Client: The target is a carrier domain-containing protein from Streptomyces: MTETSKSTAVDLERLRATIAEVLELDLDELTDDARFVEDLGVDSLIGLELQITLEVRYGVSLTEDDLRRATSLRTAHALLTAMLAERSYPAAKRTP

The starting minibinder is: SPENRARAESLLQQVFATIDEVRFLMPTGAASGAEIERLLDRIHELGLEHAAVIAEMQREAAQ

In silico complex, binder last:
């Protein structure tokens, strides 16, 4: 095994486990592209629980627009990865 | 039933209050990580209980 991950990378499998726990799903039910609302039946209450859980576990603040964009594990992973990367460069304005 | 409707409403209010508690405590640093995790567990448990009451109400309506 080589050290291919960076220190701030969001581990996809840890994220899968966190979301699956909240949604009461087996890990194999929470596929990368399954949509939380349309495919997995997440309602607004479960969505609020997921929001606060992710905010706590990753130290981020999520807006309603963020949640609307994070429709699946893949997109949630991309969102959190981007937010944590921005946190690592507080003096930088943004990517060029 | 009216009892199940009142129960469902009470559970929802408790979920919102617990979420508010987490959001208040987390940025202030007033609560330890373990205390915050306990509140997340409570939110989860309340959500499960709320879902069970909703399912019972749906079965009542189908009779």
């Amino acid at each position: 095994m080589t050290e291919t991950s960076k220190s701030t990378a969001v581990d996809l499998e840890r994220l899968r486990a966190t979301i699956a726990e909240v949604l009461e799903l087996d890990l194999d039910e929470l596929t990368d592209d399954a949509r939380f609302v349309e495919d997995l039946g997440v309602d607004s209450l479960i969505g609020l629980e997921l929001q606060i859980t992710l905010e706590v576990r990753y130290g981020v603040s999520l807006t309603e627009d963020d949640l609307r964009r994070a429709t699946s594990l893949r997109t949630a992973h991309a969102l959190l990865t981007a937010m944590l990367a921005e946190r690592s460069y507080p003096a930088a304005k943004r990517t060029p | 039933s009216p009892e199940n409707r009142a129960r469902a409403e009470s559970l929802l209010q408790q979920v919102f209050a617990t979420i508010d508690e987490v959001r208040f405590l987390m940025p202030t640093g007033a609560a330890s990580g373990a205390e915050i995790e306990r509140l997340l567990d409570r939110i989860h448990e309340l959500g499960l209980e709320h879902a069970a009451v909703i399912a019972e109400m749906q079965r009542e309506a189908a009779q």

Consultant: Every structure and binding outcome here comes from prediction, and none from measurement.

Client: What happens when binder Ile43 goes to Arg?

Consultant: Predicted affinity decreases sharply. In the parent, Ile43 on helix 2 rests against target Glu49, while the mutant cannot be placed reliably. Arginine might seem a natural partner for glutamate, but this spot probably needs a compact hydrophobic side chain.

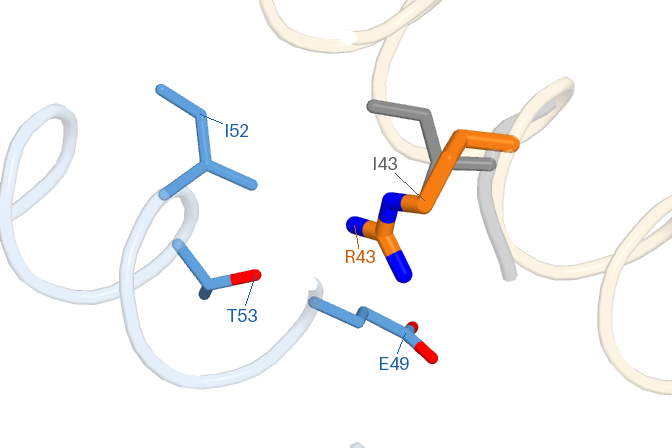
Ile43 to Arg, overlaid on the parent's pose near target Glu49, Ile52 and Thr53, with the old side chain gray, the new one orange and target residues blue. Only one of the repeated predictions is pictured each time, with dashes for its possible hydrogen bonds; the description keeps to bonds found in a majority of the models.

Client: And Ile19 to Trp, on helix 1?

Consultant: It scores far below the parent. Ile19 only grazes target Leu48 and Ile52, and with tryptophan no convincing complex emerges. Light contact may not mean room for a bulky ring.

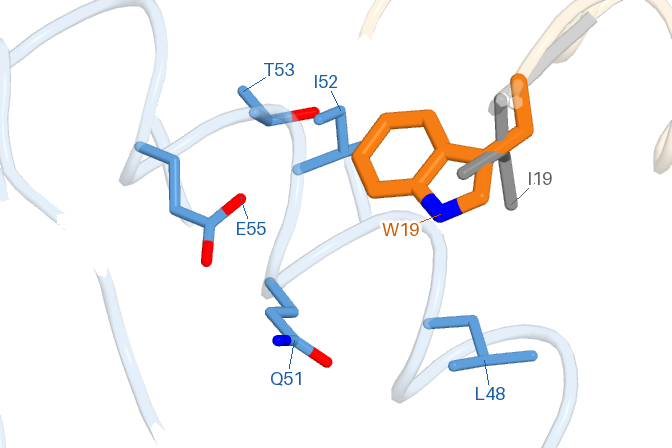
Ile19 to Trp, overlaid on the parent's pose near target Leu48, Gln51 and Ile52.

Client: What about Glu37 to Arg, on helix 2?

Consultant: Predicted binding is greatly reduced. Glu37 forms a salt bridge with target Arg57, and the mutant has no dependable placement. Reversing the charge plausibly turns attraction into repulsion.

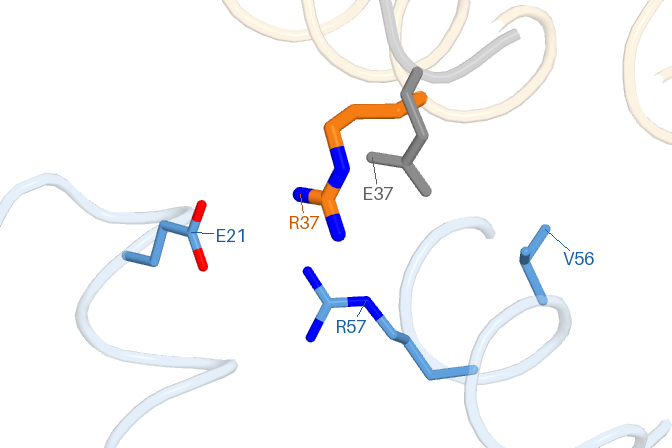
Glu37 to Arg, with target Glu21, Val56 and Arg57.

Client: How do Val15 to Ile and His50 to Arg do together?

Consultant: Predicted affinity increases, and this mutant becomes the parent. Position 15 on helix 1 and position 50 on helix 2 both touch target Leu45, before and after. Larger side chains may enclose that leucine more fully, but neither edit can be credited alone.

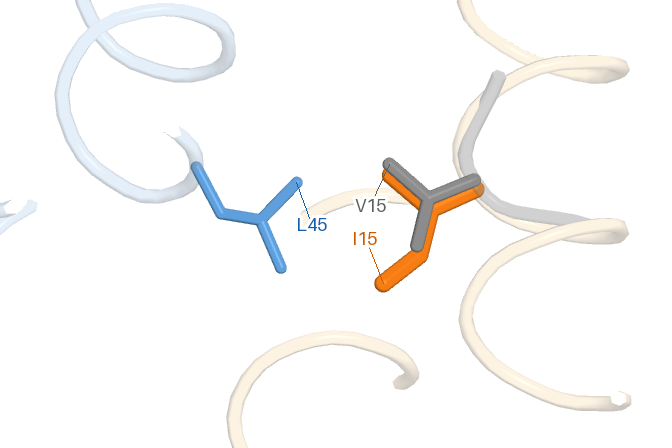
Val15 to Ile, beside target Leu45.

Client: What does Ile43 to Leu do?

Consultant: It is predicted to be deleterious. Leucine still meets target Glu49, and binder Ile19 gains contact with target Ile52. However, binder Arg23 loses its salt bridge to target Glu55, and binder His44 stops packing against Glu49. Different branching seems to shift the fit elsewhere.

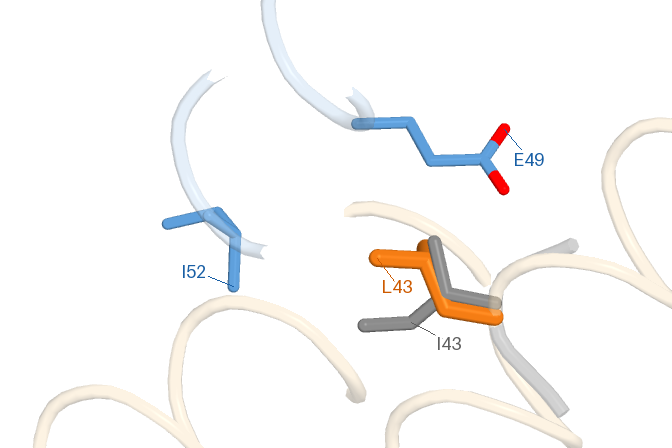
Ile43 to Leu, with target Glu49 and Ile52.

Client: And Arg23 to Lys with His44 to Tyr?

Consultant: Predicted affinity drops steeply. Arg23, on helix 1, lies against target Ile52 and pairs with Glu55. His44, on helix 2, hydrogen-bonds to target Glu24, Glu49 and the backbone of Glu21. The mutant's position is uncertain, and either edit could be disrupting these polar contacts.

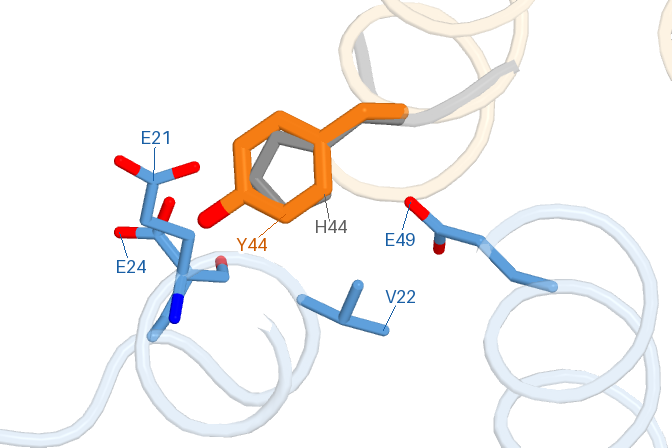
His44 to Tyr, overlaid on the parent's pose near target Glu21, Val22, Glu24 and Glu49.

Client: What of Glu37 to Arg with Ile43 to Val?

Consultant: The pair scores far below the parent, with no reliable bound arrangement. The charge reversal facing target Arg57 is already damaging alone, so the effect of a shorter side chain against target Glu49 stays unknown.

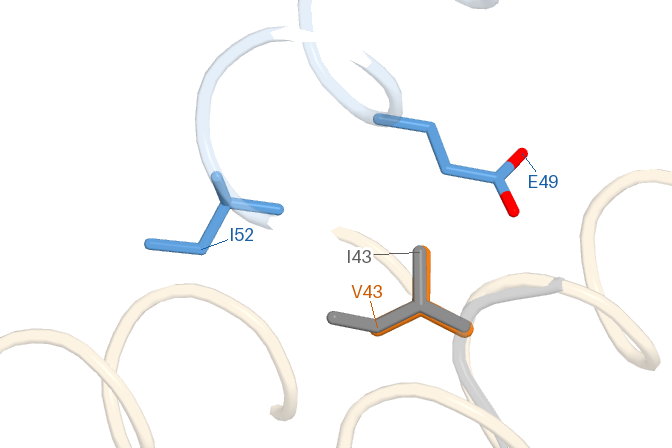
Ile43 to Val, overlaid on the parent's pose near target Glu49 and Ile52.

Client: How does His44 to Asn fare?

Consultant: It is predicted to be strongly deleterious. Histidine nestles against target Val22 among the glutamates, whereas this mutant yields no trustworthy complex. Asparagine can also donate hydrogen bonds, but probably lacks the ring's reach and packing surface.

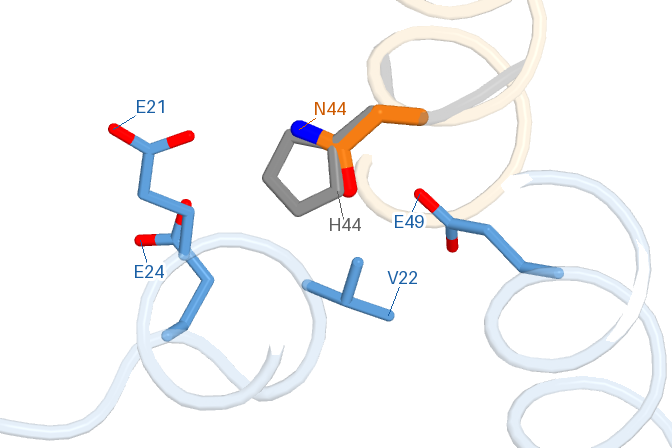
His44 to Asn, overlaid on the parent's pose near target Glu21, Val22, Glu24 and Glu49.

Client: And Glu37 to Gln with Ile43 to Tyr?

Consultant: Predicted binding is much reduced, and the docking becomes uncertain. Glutamine removes the charge that pairs with target Arg57, while tyrosine may crowd target Glu49. Their contributions cannot be separated.

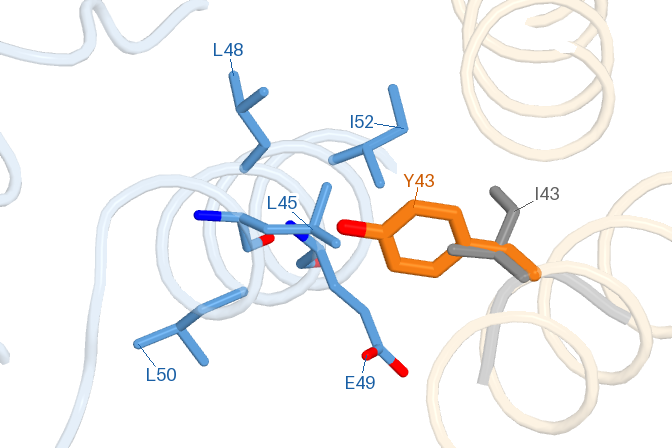
Ile43 to Tyr, overlaid on the parent's pose near target Leu45, Leu48, Glu49 and Ile52.

Client: What about Phe16 to Tyr, on helix 1?

Consultant: Predicted binding is essentially unchanged. Either ring lies against target Leu48, and the added hydroxyl appears to contribute little. The parent keeps Phe16.

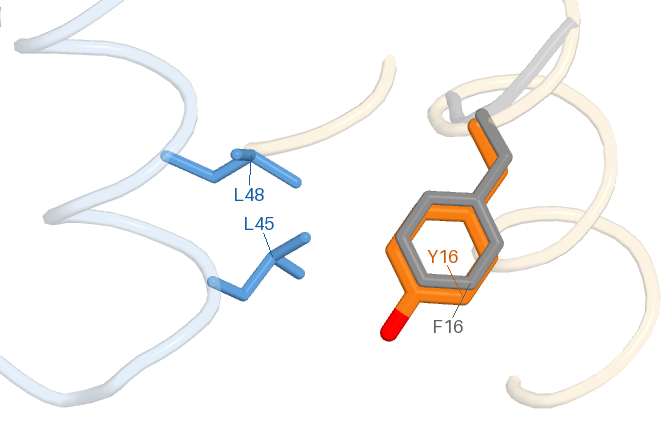
Phe16 to Tyr, with target Leu45 and Leu48.

Client: And Gly47 to Arg, on helix 2?

Consultant: Predicted binding is improved. Glycine makes no lasting target contact, whereas arginine forms a salt bridge with target Glu49, hydrogen-bonds to the backbone of Val22 and lies along Leu45 and Ile46. Its long stem and charged tip likely suit this border between hydrophobic and acidic surface. The edit is carried forward.

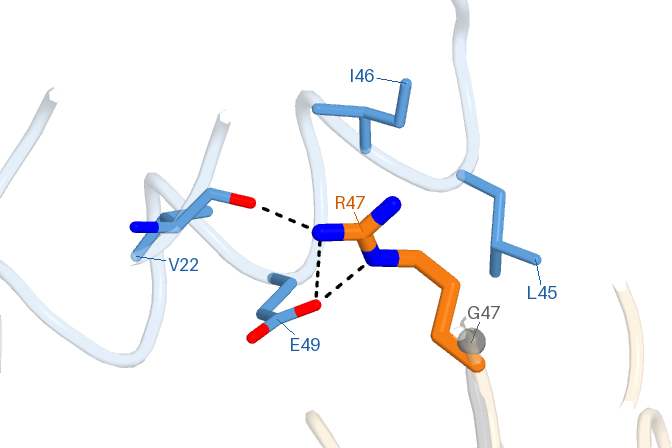
Gly47 to Arg, with target Val22, Leu45, Ile46 and Glu49.

Client: What happens with Glu37 to Leu plus Ile43 to Leu?

Consultant: Predicted affinity decreases. Leu37 merely brushes target Val56 and Arg57, giving up the salt bridge, while Leu43 still contacts target Glu49. Ile43 to Leu is unfavorable alone in an earlier parent, so the lost bridge need not be the whole cause.

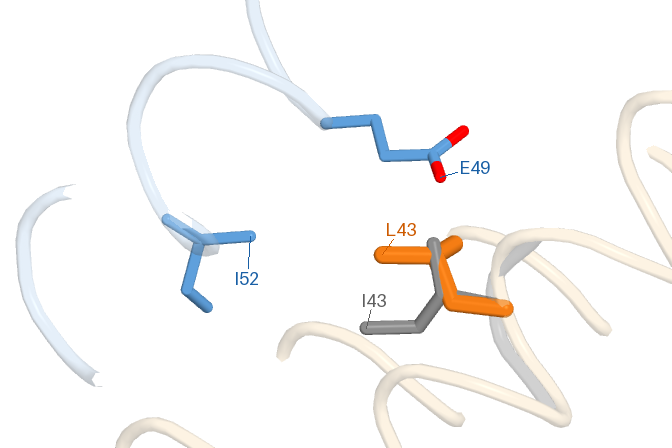
Ile43 to Leu, beside target Glu49 and Ile52.

Client: How about Leu12 to Gly with Glu37 to Arg?

Consultant: This mutant scores below the parent. Position 12, on helix 1, lets go of target Leu45, and position 37 of target Arg57. Binder Arg47 also loses Leu45. New contacts from binder Phe16 to Leu45 and binder Arg23 to target Gln51 apparently fail to compensate.

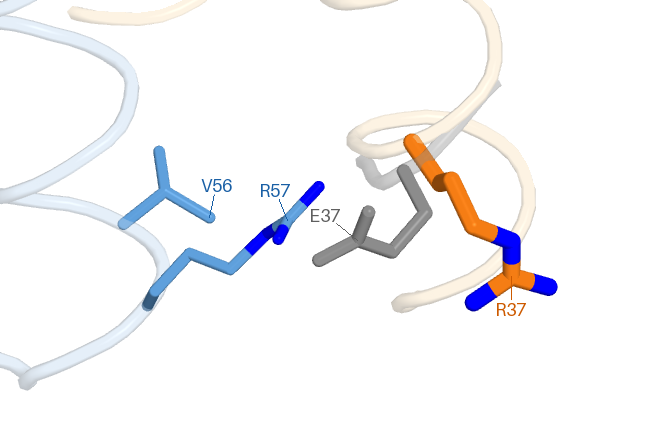
Glu37 to Arg, with target Val56 and Arg57.

Client: And Phe24 to Tyr with Pro27 to Ala?

Consultant: The pair is predicted to be beneficial, and both edits join the parent. Neither helix 1 position holds a contact with the target before or after, so contacts do not explain the gain. Replacing proline might steady the helix, but that edit is not isolated.

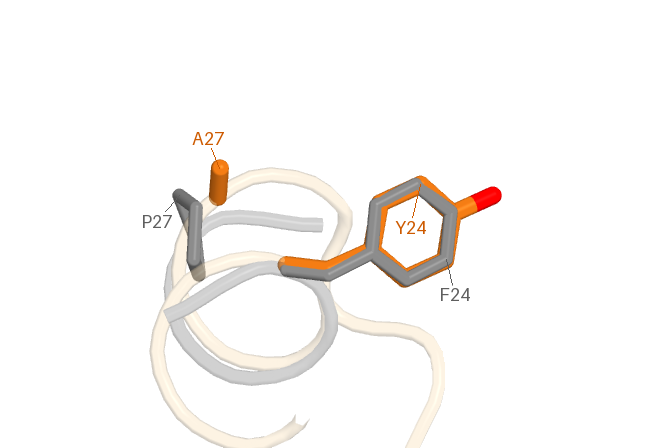
Phe24 to Tyr and Pro27 to Ala, with no target residue near enough to draw.

Client: What do Ala31 to Gly and His44 to Lys do?

Consultant: Predicted affinity decreases greatly. Lys44 touches target Glu24 and bonds to the Glu21 backbone, but loses histidine's hydrogen bonds to Glu24 and Glu49 and its packing against Val22 and Glu49. Binder Glu37 gains packing against target Arg57. Position 31, in the binder's loop, has no persistent target contact either way.

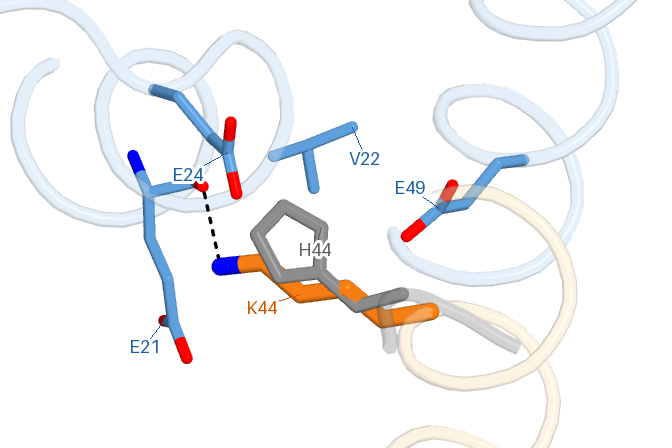
His44 to Lys, with target Glu21, Val22, Glu24 and Glu49.

Client: And His44 to Lys alone?

Consultant: Predicted binding is reduced, though less severely. Lysine contacts target Glu24, Glu49 and the Glu21 backbone, but again lacks the hydrogen bonds to Glu24 and Glu49. Positive charge seems no substitute for histidine's geometry. The comparison suggests Gly31 adds a penalty, perhaps by loosening the loop.

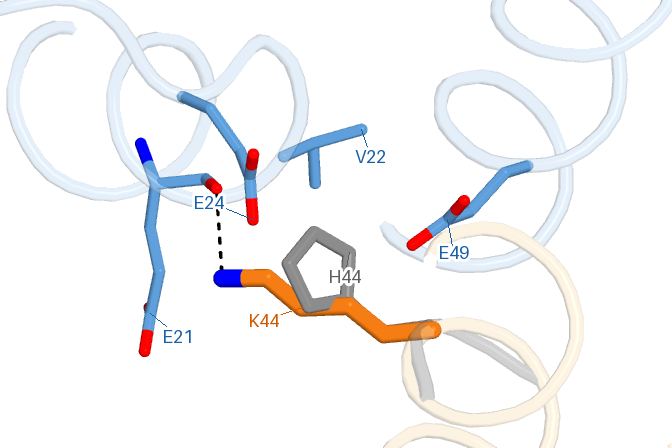
His44 to Lys as a single edit, with target Glu21, Val22, Glu24 and Glu49.

Client: Which design comes out best overall?

Consultant: The one carrying Val15 to Ile, Phe24 to Tyr, Pro27 to Ala, Gly47 to Arg and His50 to Arg. It scores far above the start, with a confidently predicted interface. Its sequence is: SPENRARAESLLQQIFATIDEVRYLMATGAASGAEIERLLDRIHELRLERAAVIAEMQREAAQ

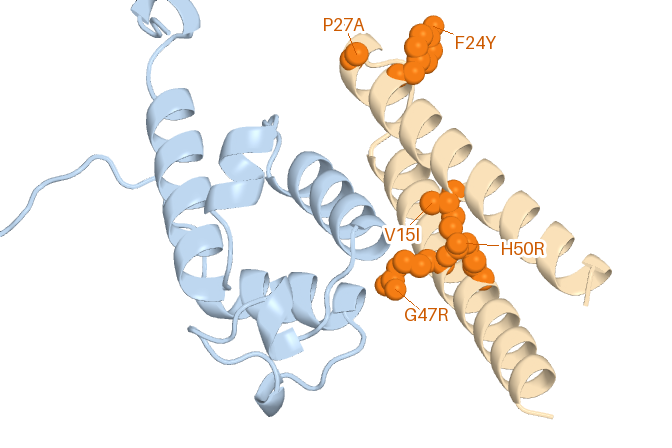
The whole final complex, with the target pale blue, the binder pale orange and side chains that differ from the start as orange spheres.

Client: So what does this target want from a binder?

Consultant: The predictions favor a hydrophobic face edged by well-placed polar groups. Binder Leu12, Ile15 and Arg50 cover target Leu45, and binder Phe16 and Ile19 cover target Leu48, with tyrosine tolerated at 16. Binder Val22, Met26, Ile36 and Leu40 pack along target Ile52 and Val56.

Around that face, they favor Arg23 opposite target Glu55, Glu37 opposite target Arg57, and His44 between target Glu24 and Glu49. Placement matters as much as charge: Glu49 is well served by arginine from binder position 47, but by isoleucine from 43.

They argue against tryptophan at 19, arginine or even leucine at 43, a reversed charge at 37, and asparagine or lysine at 44. Positions away from the interface matter too, with Tyr24 and Ala27 favored as a pair and glycine at 31 probably best avoided.